Biochemist: The target is a Uma2 family endonuclease from Salinibacter, possibly just one domain of it: MSTATAPTTHRWTREEYHDLAEAGFLGEDDPVELLEGEIIRMSPQNTPHAVAVRLVRRVLQRIFPGDKYLVDEQLPLALGPHSEPEPDVSVVEGQPRDFLDDHPSSAVLVVEVADASLQFDRTRKRTLYARHDLPEYWIVDLVDRQLEVHRRPAGTSYAEITVHTADETVSLRDRSIAASDVLP

The starting design is a 66-residue minibinder: MSDEDEDEDEEPEIFDADFLLEALYVLRHGSDEEVEEIREALKEILPARSPEEVDEIVDDYLRRNR

In silico complex, binder last:
């Protein structure tokens, strides 16, 4: 029997990624995501990150009515056959049972809380979300203590990118929120 | 800073799963000798798992895919 040889730059599908996980080959403590066919090990989360996630979730639950939207924390999105990110927070239109067969394939807002991952969130994640026409992407920047808001996806990025310091406000769904409301 | 010796934050990085792709292929299609080589290699690569856990993972995968 000949020995099989796998390519060195395999582009993983979501099905293959799930097979690895179900088989036990991806460690339960390995925080991985599938991004455009690559399995990426994500940064460890720390206390300021967790606080920011809680703050974001609280603000978004107030703004998005629970009878129409889910405010999910660290749950997957199915973005095409080669991407399954797990955003820190996402807002998805629908009800929980709508996603019994597969994860949501879109989100009205995706939020990443960034410390060590800041450059990654500004490049790889932004490109991914823009390519899949996610209408709004936020980076909660713990390094510079600011909120980056990306709107109007256009190819590999967003046509509108604004940065807000803690003392500034951001409009969302006819509401105004203080950027400090999501900054620890 | 934390009391845990100021851990440095790590950027996200590519998780090199290329060996696992080869391992899955061998577990599906390889000879008994190739399967045993992969089984032993997996015990080295999956350090968070005991050798017995790796054997269970491999045996279960073989059962489901052979």
């Amino acid at each position: 029997m000949s020995t099989a040889t796998a390519p060195t730059t395999h582009r993983w599908t979501r099905e293959e990624y799930h097979d690895l996980a179900e088989a036990g080959f991806l460690g339960e403590d390995d925080p991985v995501e599938l991004l455009e066919g690559e399995i990426i090990r994500m940064s460890p989360q720390n206390t300021p990150h967790a606080v920011a996630v809680r703050l974001v979730r609280r603000v978004l639950q107030r703004i998005f009515p629970g009878d129409k939207y889910l405010v999910d924390e660290q749950l997957p999105l199915a973005l095409g056959p080669h991407s399954e990110p797990e955003p820190d927070v996402s807002v998805v239109e629908g009800q929980p049972r709508d996603f019994l067969d597969d994860h949501p394939s879109s989100a009205v807002l995706v939020v990443e809380v960034a410390d060590a991952s800041l450059q990654f969130d500004r490049t790889r994640k932004r490109t991914l979300y823009a390519r899949h026409d996610l209408p709004e992407y936020w980076i909660v920047d713990l390094v510079d203590r600011q909120l980056e808001v990306h709107r109007r996806p256009a190819g590999t990025s967003y046509a509108e990118i604004t940065v807000h310091t803690a003392d500034e406000t951001v409009s969302l769904r006819d509401r105004s929120i203080a950027a400090s409301d999501v900054l620890p | 800073m934390s009391d845990e010796d100021e851990d440095e934050d790590e950027e996200p990085e590519i998780f090199d799963a290329d060996f696992l792709l080869e391992a899955l292929y061998v577990l599906r299609h390889g000879s008994d000798e190739e399967v045993e080589e992969i089984r032993e290699a997996l015990k080295e690569i999956l350090p968070a798992r005991s050798p017995e856990e790796v054997d269970e993972i491999v045996d279960d995968y073989l059962r489901r895919n052979r």

What does the site look like?

Structural biologist: The target offers nonpolar side chains such as Trp12, Leu20, Phe25 and Phe120, a strand running from Glu38 to Arg41, and loops bearing Asp30 and Ser43. All the structures and outcomes here are computed, not measured.

Biochemist: In round one, how would binding shift with E11N and L27P?

Structural biologist: It would likely weaken. Proline may disrupt the binder's first helix, but its effect can't be separated from that of the loop mutation at 11. Neither design has a reliable placement on the target.

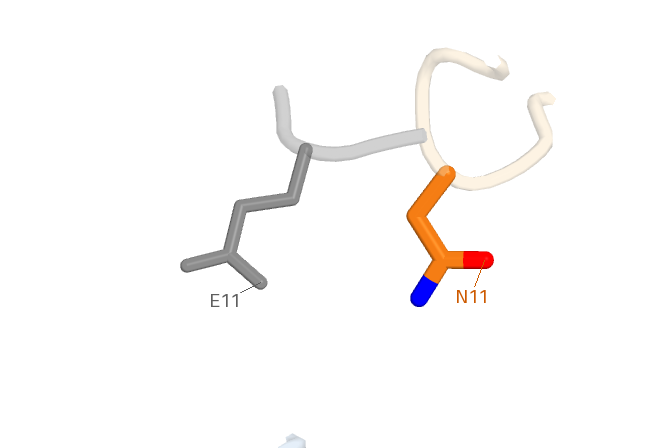
E11N, with the old binder laid onto the new pose, the old side chain gray and the new orange; target residues, otherwise blue, are too distant to draw. Dashes in these pictures mark polar contacts in a single prediction; the text follows the consensus of the predictions, so the two can differ.

Biochemist: Would E10K be a gain or a loss?

Structural biologist: Neither, by prediction. Reversing this loop charge leaves the binding position uncertain, and the starting design remains the current lead.

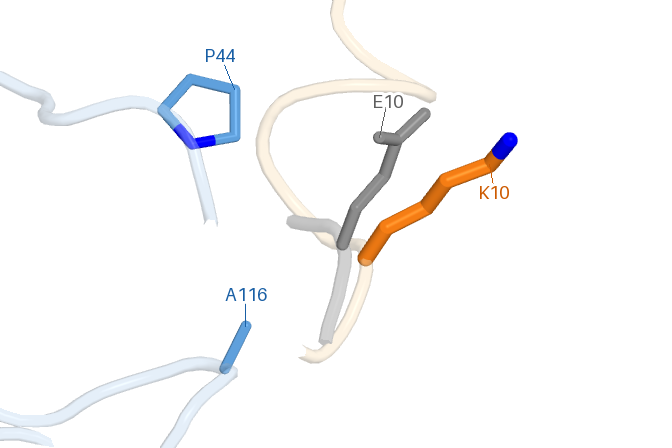
E10K, with target Pro44 and Ala116.

Biochemist: With F15W, D18M and E34N, does it bind more or less tightly?

Structural biologist: Less tightly, as modelled. A loop aromatic grows and two helices each lose an acid, but there are no trustworthy contacts to explain the decline.

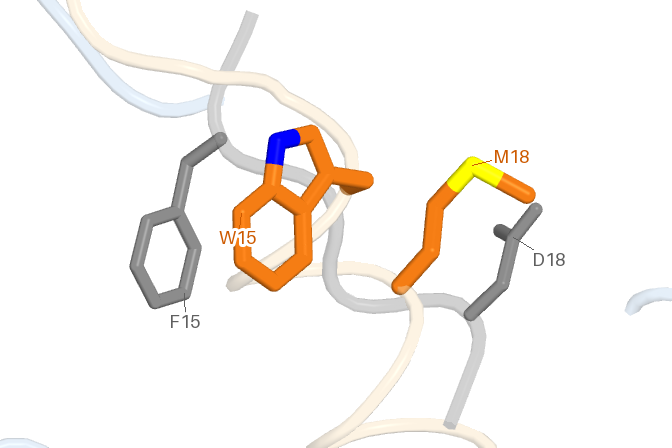
F15W and D18M, with the old binder laid onto the new pose.

Biochemist: Do F15Q and Y25I strengthen or weaken the complex?

Structural biologist: They are expected to weaken it. The loop and first helix each lose an aromatic ring, though with the placement unresolved I can't say which matters.

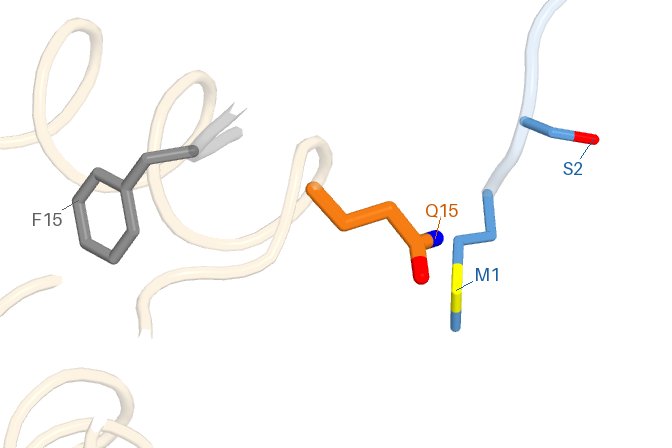
F15Q, with target Met1 and Ser2 and the old binder laid onto the new pose.

Biochemist: What does E34D do to affinity?

Structural biologist: It leaves predicted affinity about where it is. The second helix keeps its negative charge on a shorter side chain, and no definite binding mode emerges.

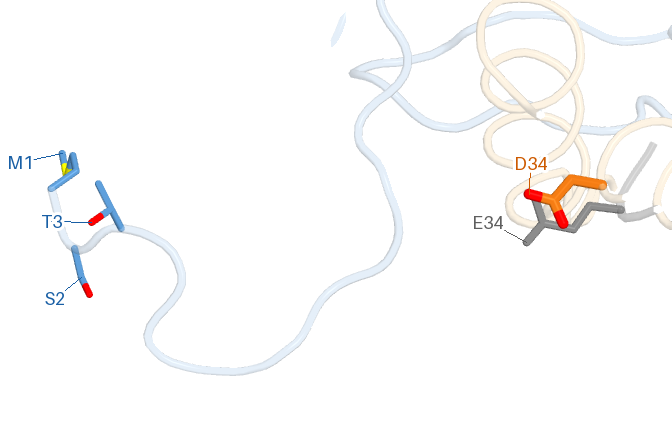
E34D, with target Met1, Ser2 and Thr3.

Biochemist: Do I14M and R49I give the target a stronger or weaker partner?

Structural biologist: A weaker one, in the prediction. Both are loop mutations, and the docking is too uncertain to say why.

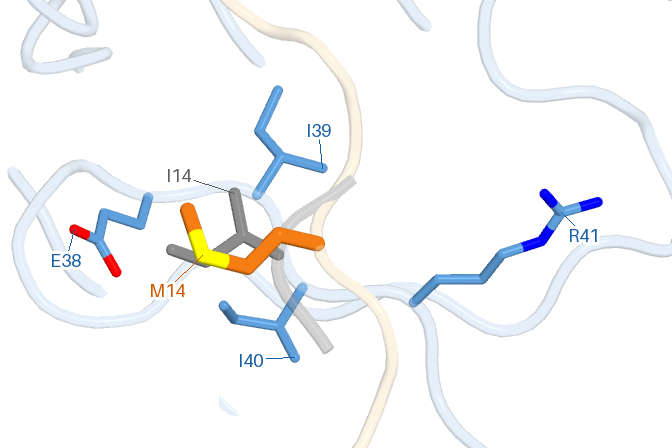
I14M, with target Glu38 through Arg41.

Biochemist: How would binding shift with L24Y?

Structural biologist: It would probably not shift. A larger, aromatic side chain on the first helix doesn't settle the binder's position, so the starting design is still the current lead.

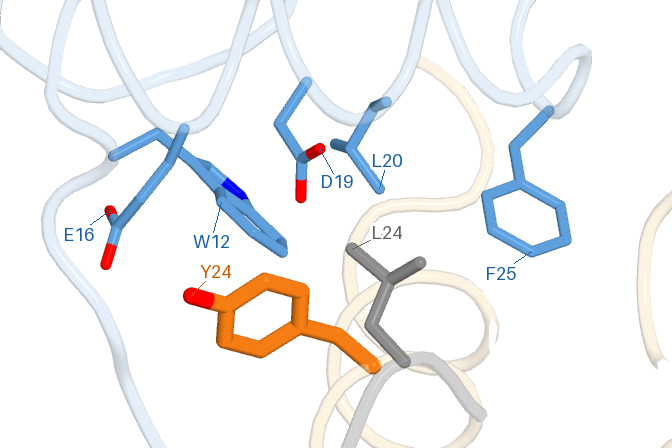
L24Y, with target Trp12, Leu20 and Phe25.

Biochemist: Round eight combines E13I, F15Y and A17S. A gain or a loss?

Structural biologist: A predicted gain, and all three carry forward. The binder now takes a well-defined position. Its Ile13 and Tyr15 form backbone-to-backbone hydrogen bonds with target Arg41 and Ile39 respectively, much as neighbouring strands pair. Tyr15 also rests against target Leu26, Val32, Ile39 and Arg41. On the first helix, Ser17 fits against target His10 and Trp12 and hydrogen-bonds to the latter. Such directional bonds plausibly fix the alignment, though no single mutation can take the credit.

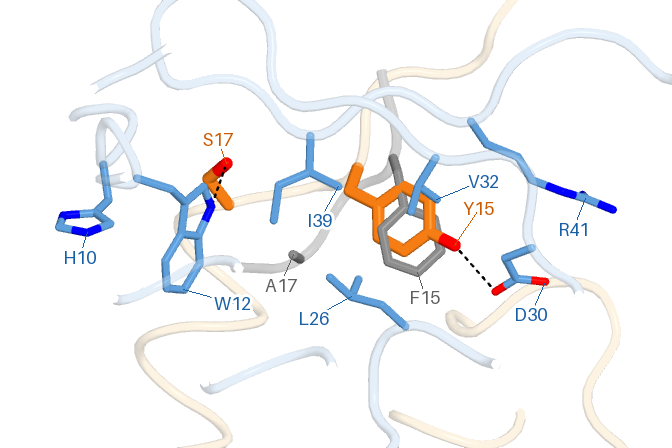
F15Y and A17S, with target His10, Trp12, Leu26, Val32, Ile39 and Arg41.

Biochemist: With I13L, S17Y and L24Y, is binding tighter or looser than the current lead's?

Structural biologist: Looser, as computed, and the defined placement disappears. In the current lead, Ile13 pairs with target Arg41, Ser17 bonds to target Trp12, and Leu24 meets target Leu20 and Phe25. Tyrosine may be too bulky at 17, but any of the three could contribute.

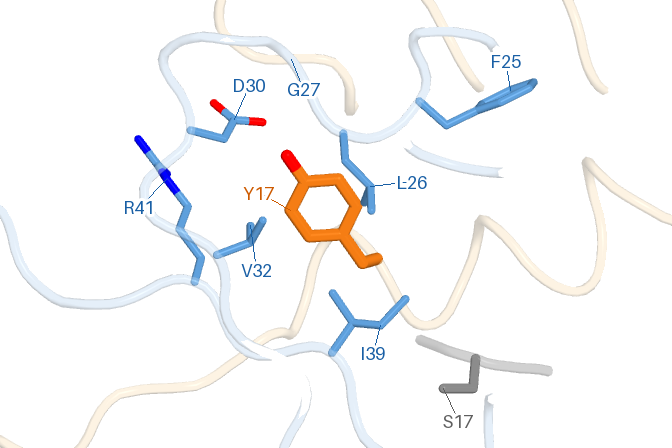
S17Y, with the variant laid onto the earlier pose and target Phe25, Leu26, Asp30 and Ile39.

Biochemist: Does L24A strengthen or weaken the complex?

Structural biologist: It greatly weakens the modelled complex, leaving the binder's position uncertain. Alanine is presumably too short to cover target Leu20 and Phe25 as leucine does.

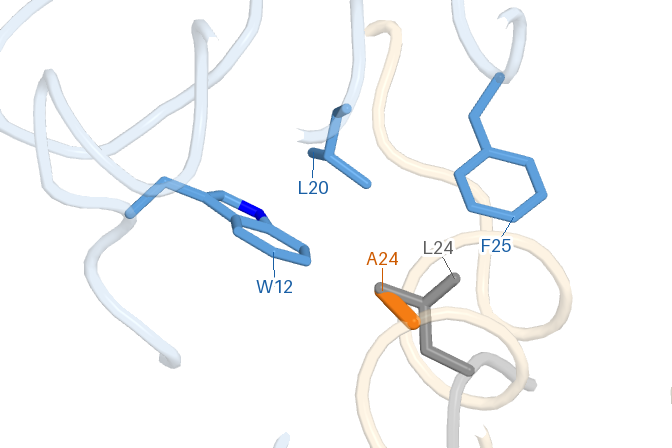
L24A, with target Trp12, Leu20 and Phe25.

Biochemist: What do E10R and E11K do to affinity?

Structural biologist: Predicted affinity hardly moves, so neither is kept. In the binder's loop, Arg10 retains the backbone hydrogen bond to target Ser43, adding a bond to the backbone of target Pro44 and a salt bridge with target Asp115. Position 11 only grazes target Ser43 and Ala116 either way. Meanwhile binder Arg49 loses its salt bridge with target Asp30. The changes may cancel, or these polar contacts may be worth little.

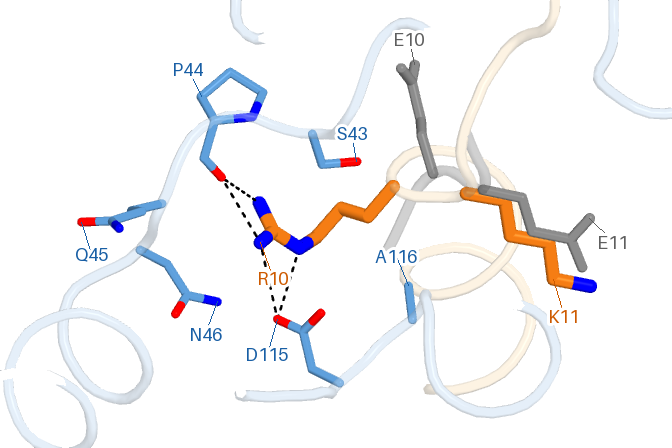
E10R and E11K, with target Ser43, Pro44, Asp115 and Ala116.

Biochemist: Does R49L make a stronger or weaker partner?

Structural biologist: A far stronger one, by prediction, and it becomes the current lead. This loop position gives up the salt bridge with target Asp30 and a hydrogen bond to the backbone of target Gly24, and instead lies against target Phe25. Binder Ala48 gains contact with Asp30, while binder Leu42 leaves Phe25. Burying leucine against the ring probably pays better than polar bonds that compete with water. Isoleucine here accompanies a loss in round six, but alongside I14M and in a binder with no settled position.

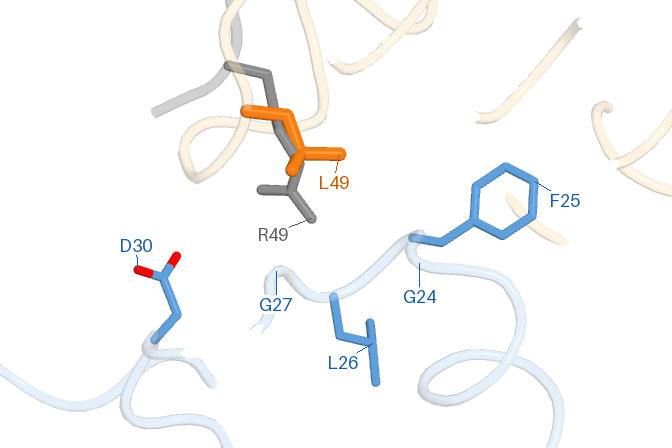
R49L, with target Gly24, Phe25 and Asp30.

Biochemist: How would binding shift with P12I and E37A?

Structural biologist: It would probably strengthen, and both are kept. Ile12 touches the same target residues as proline: Met42, Ser117 and Phe120. Next door, binder Glu11 gains hydrogen bonds to target Ser43, including backbone pairing, while binder Glu10 loses its own. Removing proline may let the loop align better. Position 37, on the second helix, makes no consistent target contact, but an indirect contribution remains possible.

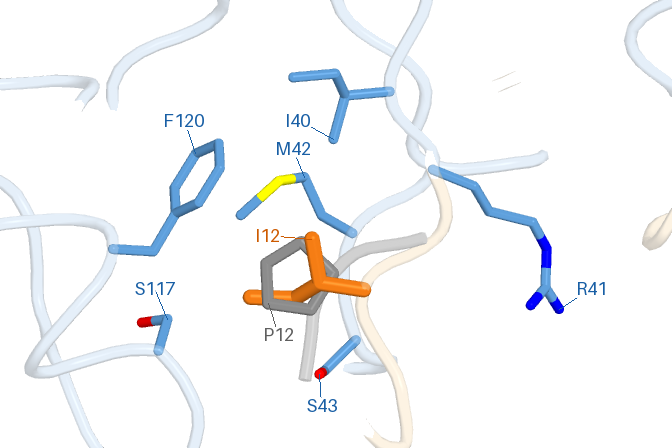
P12I, with target Met42, Ser43, Ser117 and Phe120.

Biochemist: Would I13W be a gain or a loss?

Structural biologist: Neither, as computed, so Ile13 stays. Tryptophan preserves the backbone bond with target Arg41, suggesting that the main chain matters most here. Elsewhere, binder Glu10 regains its bond to target Ser43, and binder Tyr15 loses touch with target Val32.

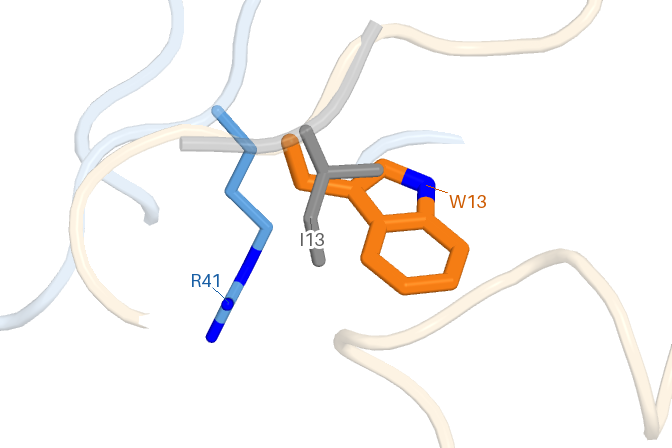
I13W, with target Arg41.

Biochemist: With E11L, Y15H and L46P, does it bind more or less tightly?

Structural biologist: Far less tightly, the prediction says, with no dependable placement. In the current lead's loops, Glu11 bonds to target Ser43, Tyr15 covers a largely nonpolar patch, and Leu46 just brushes target Phe25. The smaller, more polar histidine may suit that patch poorly, though the other mutations could also be responsible.

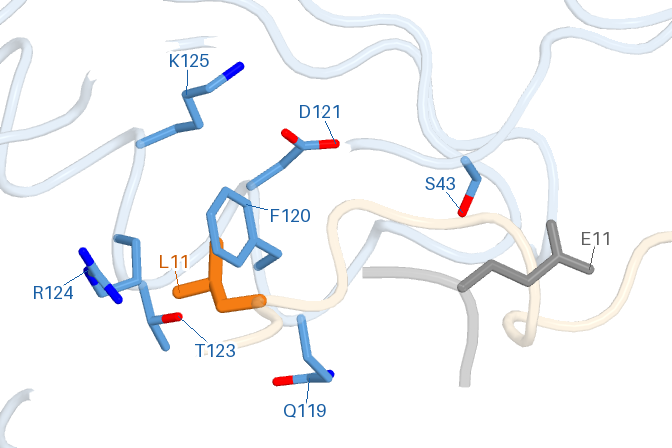
E11L, with the variant laid onto the earlier pose and target Ser43, Phe120 and Arg124.

Biochemist: Does S17T strengthen or weaken the complex?

Structural biologist: It is predicted to weaken it sharply, and the binding mode becomes unclear. Threonine keeps the hydroxyl but adds a methyl branch. Serine's fit against target His10 and Trp12 seems to leave no spare room, which is consistent with the tyrosine variant in round nine.

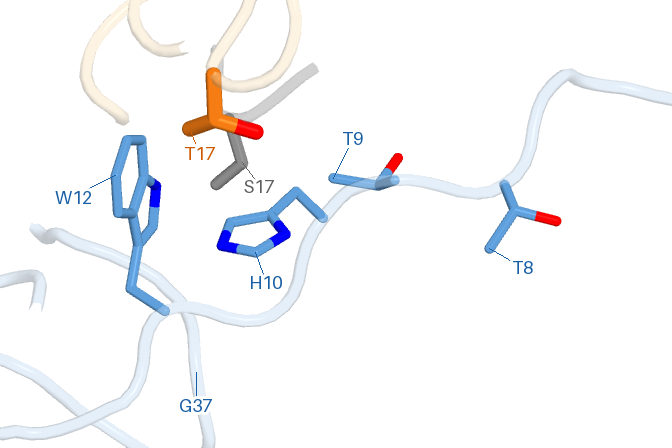
S17T, with target Thr9, His10 and Trp12.

Biochemist: What do I12H, I13W and Y61I do to affinity?

Structural biologist: They greatly reduce expected affinity, and the binder no longer docks convincingly. I13W alone is tolerated and keeps its bond to target Arg41, so suspicion falls on the others. Histidine brings polarity to where Ile12 meets target Met42 and Phe120, and Y61I removes the third helix's ring from target Phe25. Their shares can't be separated.

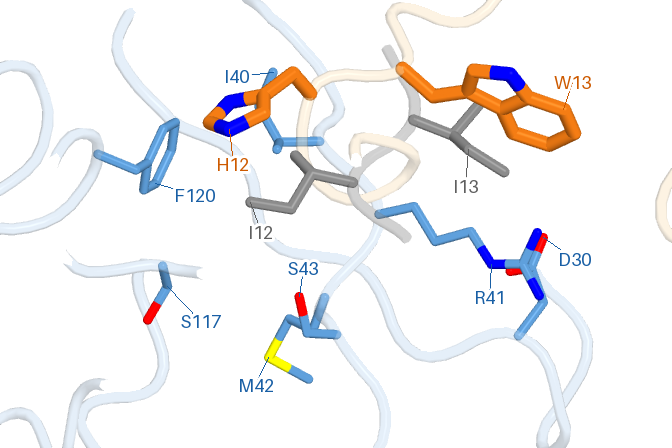
I12H and I13W, with target Arg41, Met42, Ser117 and Phe120.

Biochemist: Does I57V give the target a stronger or weaker partner?

Structural biologist: A stronger one, as modelled, and it is kept. Valine is one carbon smaller, yet this third-helix position still meets target Gly24 and Phe25, while binder Glu11 loses a hydrogen bond to target Ser43. The contacts don't explain the gain.

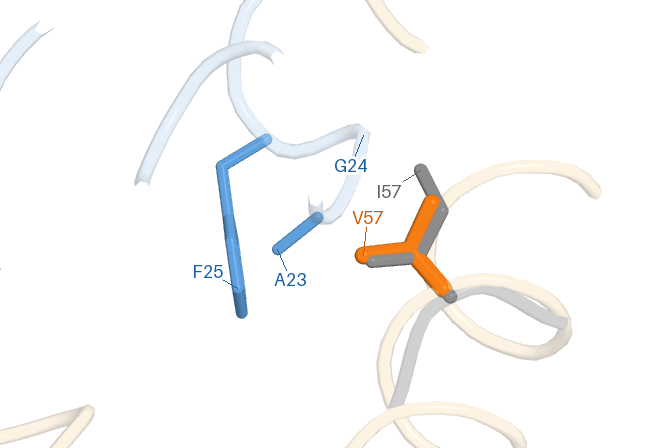
I57V, with target Ala23, Gly24 and Phe25.

Biochemist: Which design comes out best overall?

Structural biologist: The one carrying P12I, E13I, F15Y, A17S, E37A, R49L and I57V. It has a confidently modelled interface and is predicted to bind far better than the start. Its sequence is: MSDEDEDEDEEIIIYDSDFLLEALYVLRHGSDEEVEAIREALKEILPALSPEEVDEVVDDYLRRNR

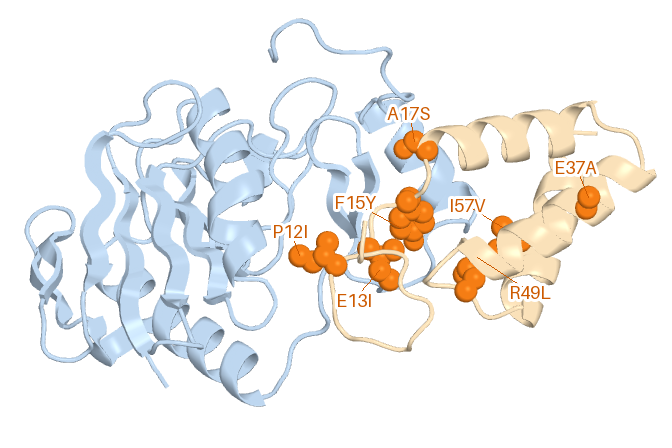
The final complex, with the target pale blue, the binder pale orange and side chains that differ from the start as orange spheres.

Biochemist: So what does this target want from a binder?

Structural biologist: The predictions favor a loop that pairs with the target's strand at Ile39 and Arg41, through the backbones of binder Tyr15 and Ile13. Position 13 accepts isoleucine or tryptophan. The favored designs have tyrosine at 15, over target Leu26 and Ile39, and nonpolar isoleucine at 12, against target Met42 and Phe120, though both arrive with other mutations.

On the first helix, they favor a small serine at 17 beside target His10 and Trp12, and a hydrophobic side chain with leucine's reach at 24. Target Phe25 is surrounded by binder Leu24, Leu27, Leu49, Val57 and Tyr61, with leucine preferred to arginine at 49 and valine to isoleucine at 57.

They disfavor extra bulk at 17 and trimming 24 to alanine. Less certainly, they argue against histidine at 12 or 15, new prolines and losing the ring at 61. Adding positive charge at 10 and 11 brings no predicted benefit.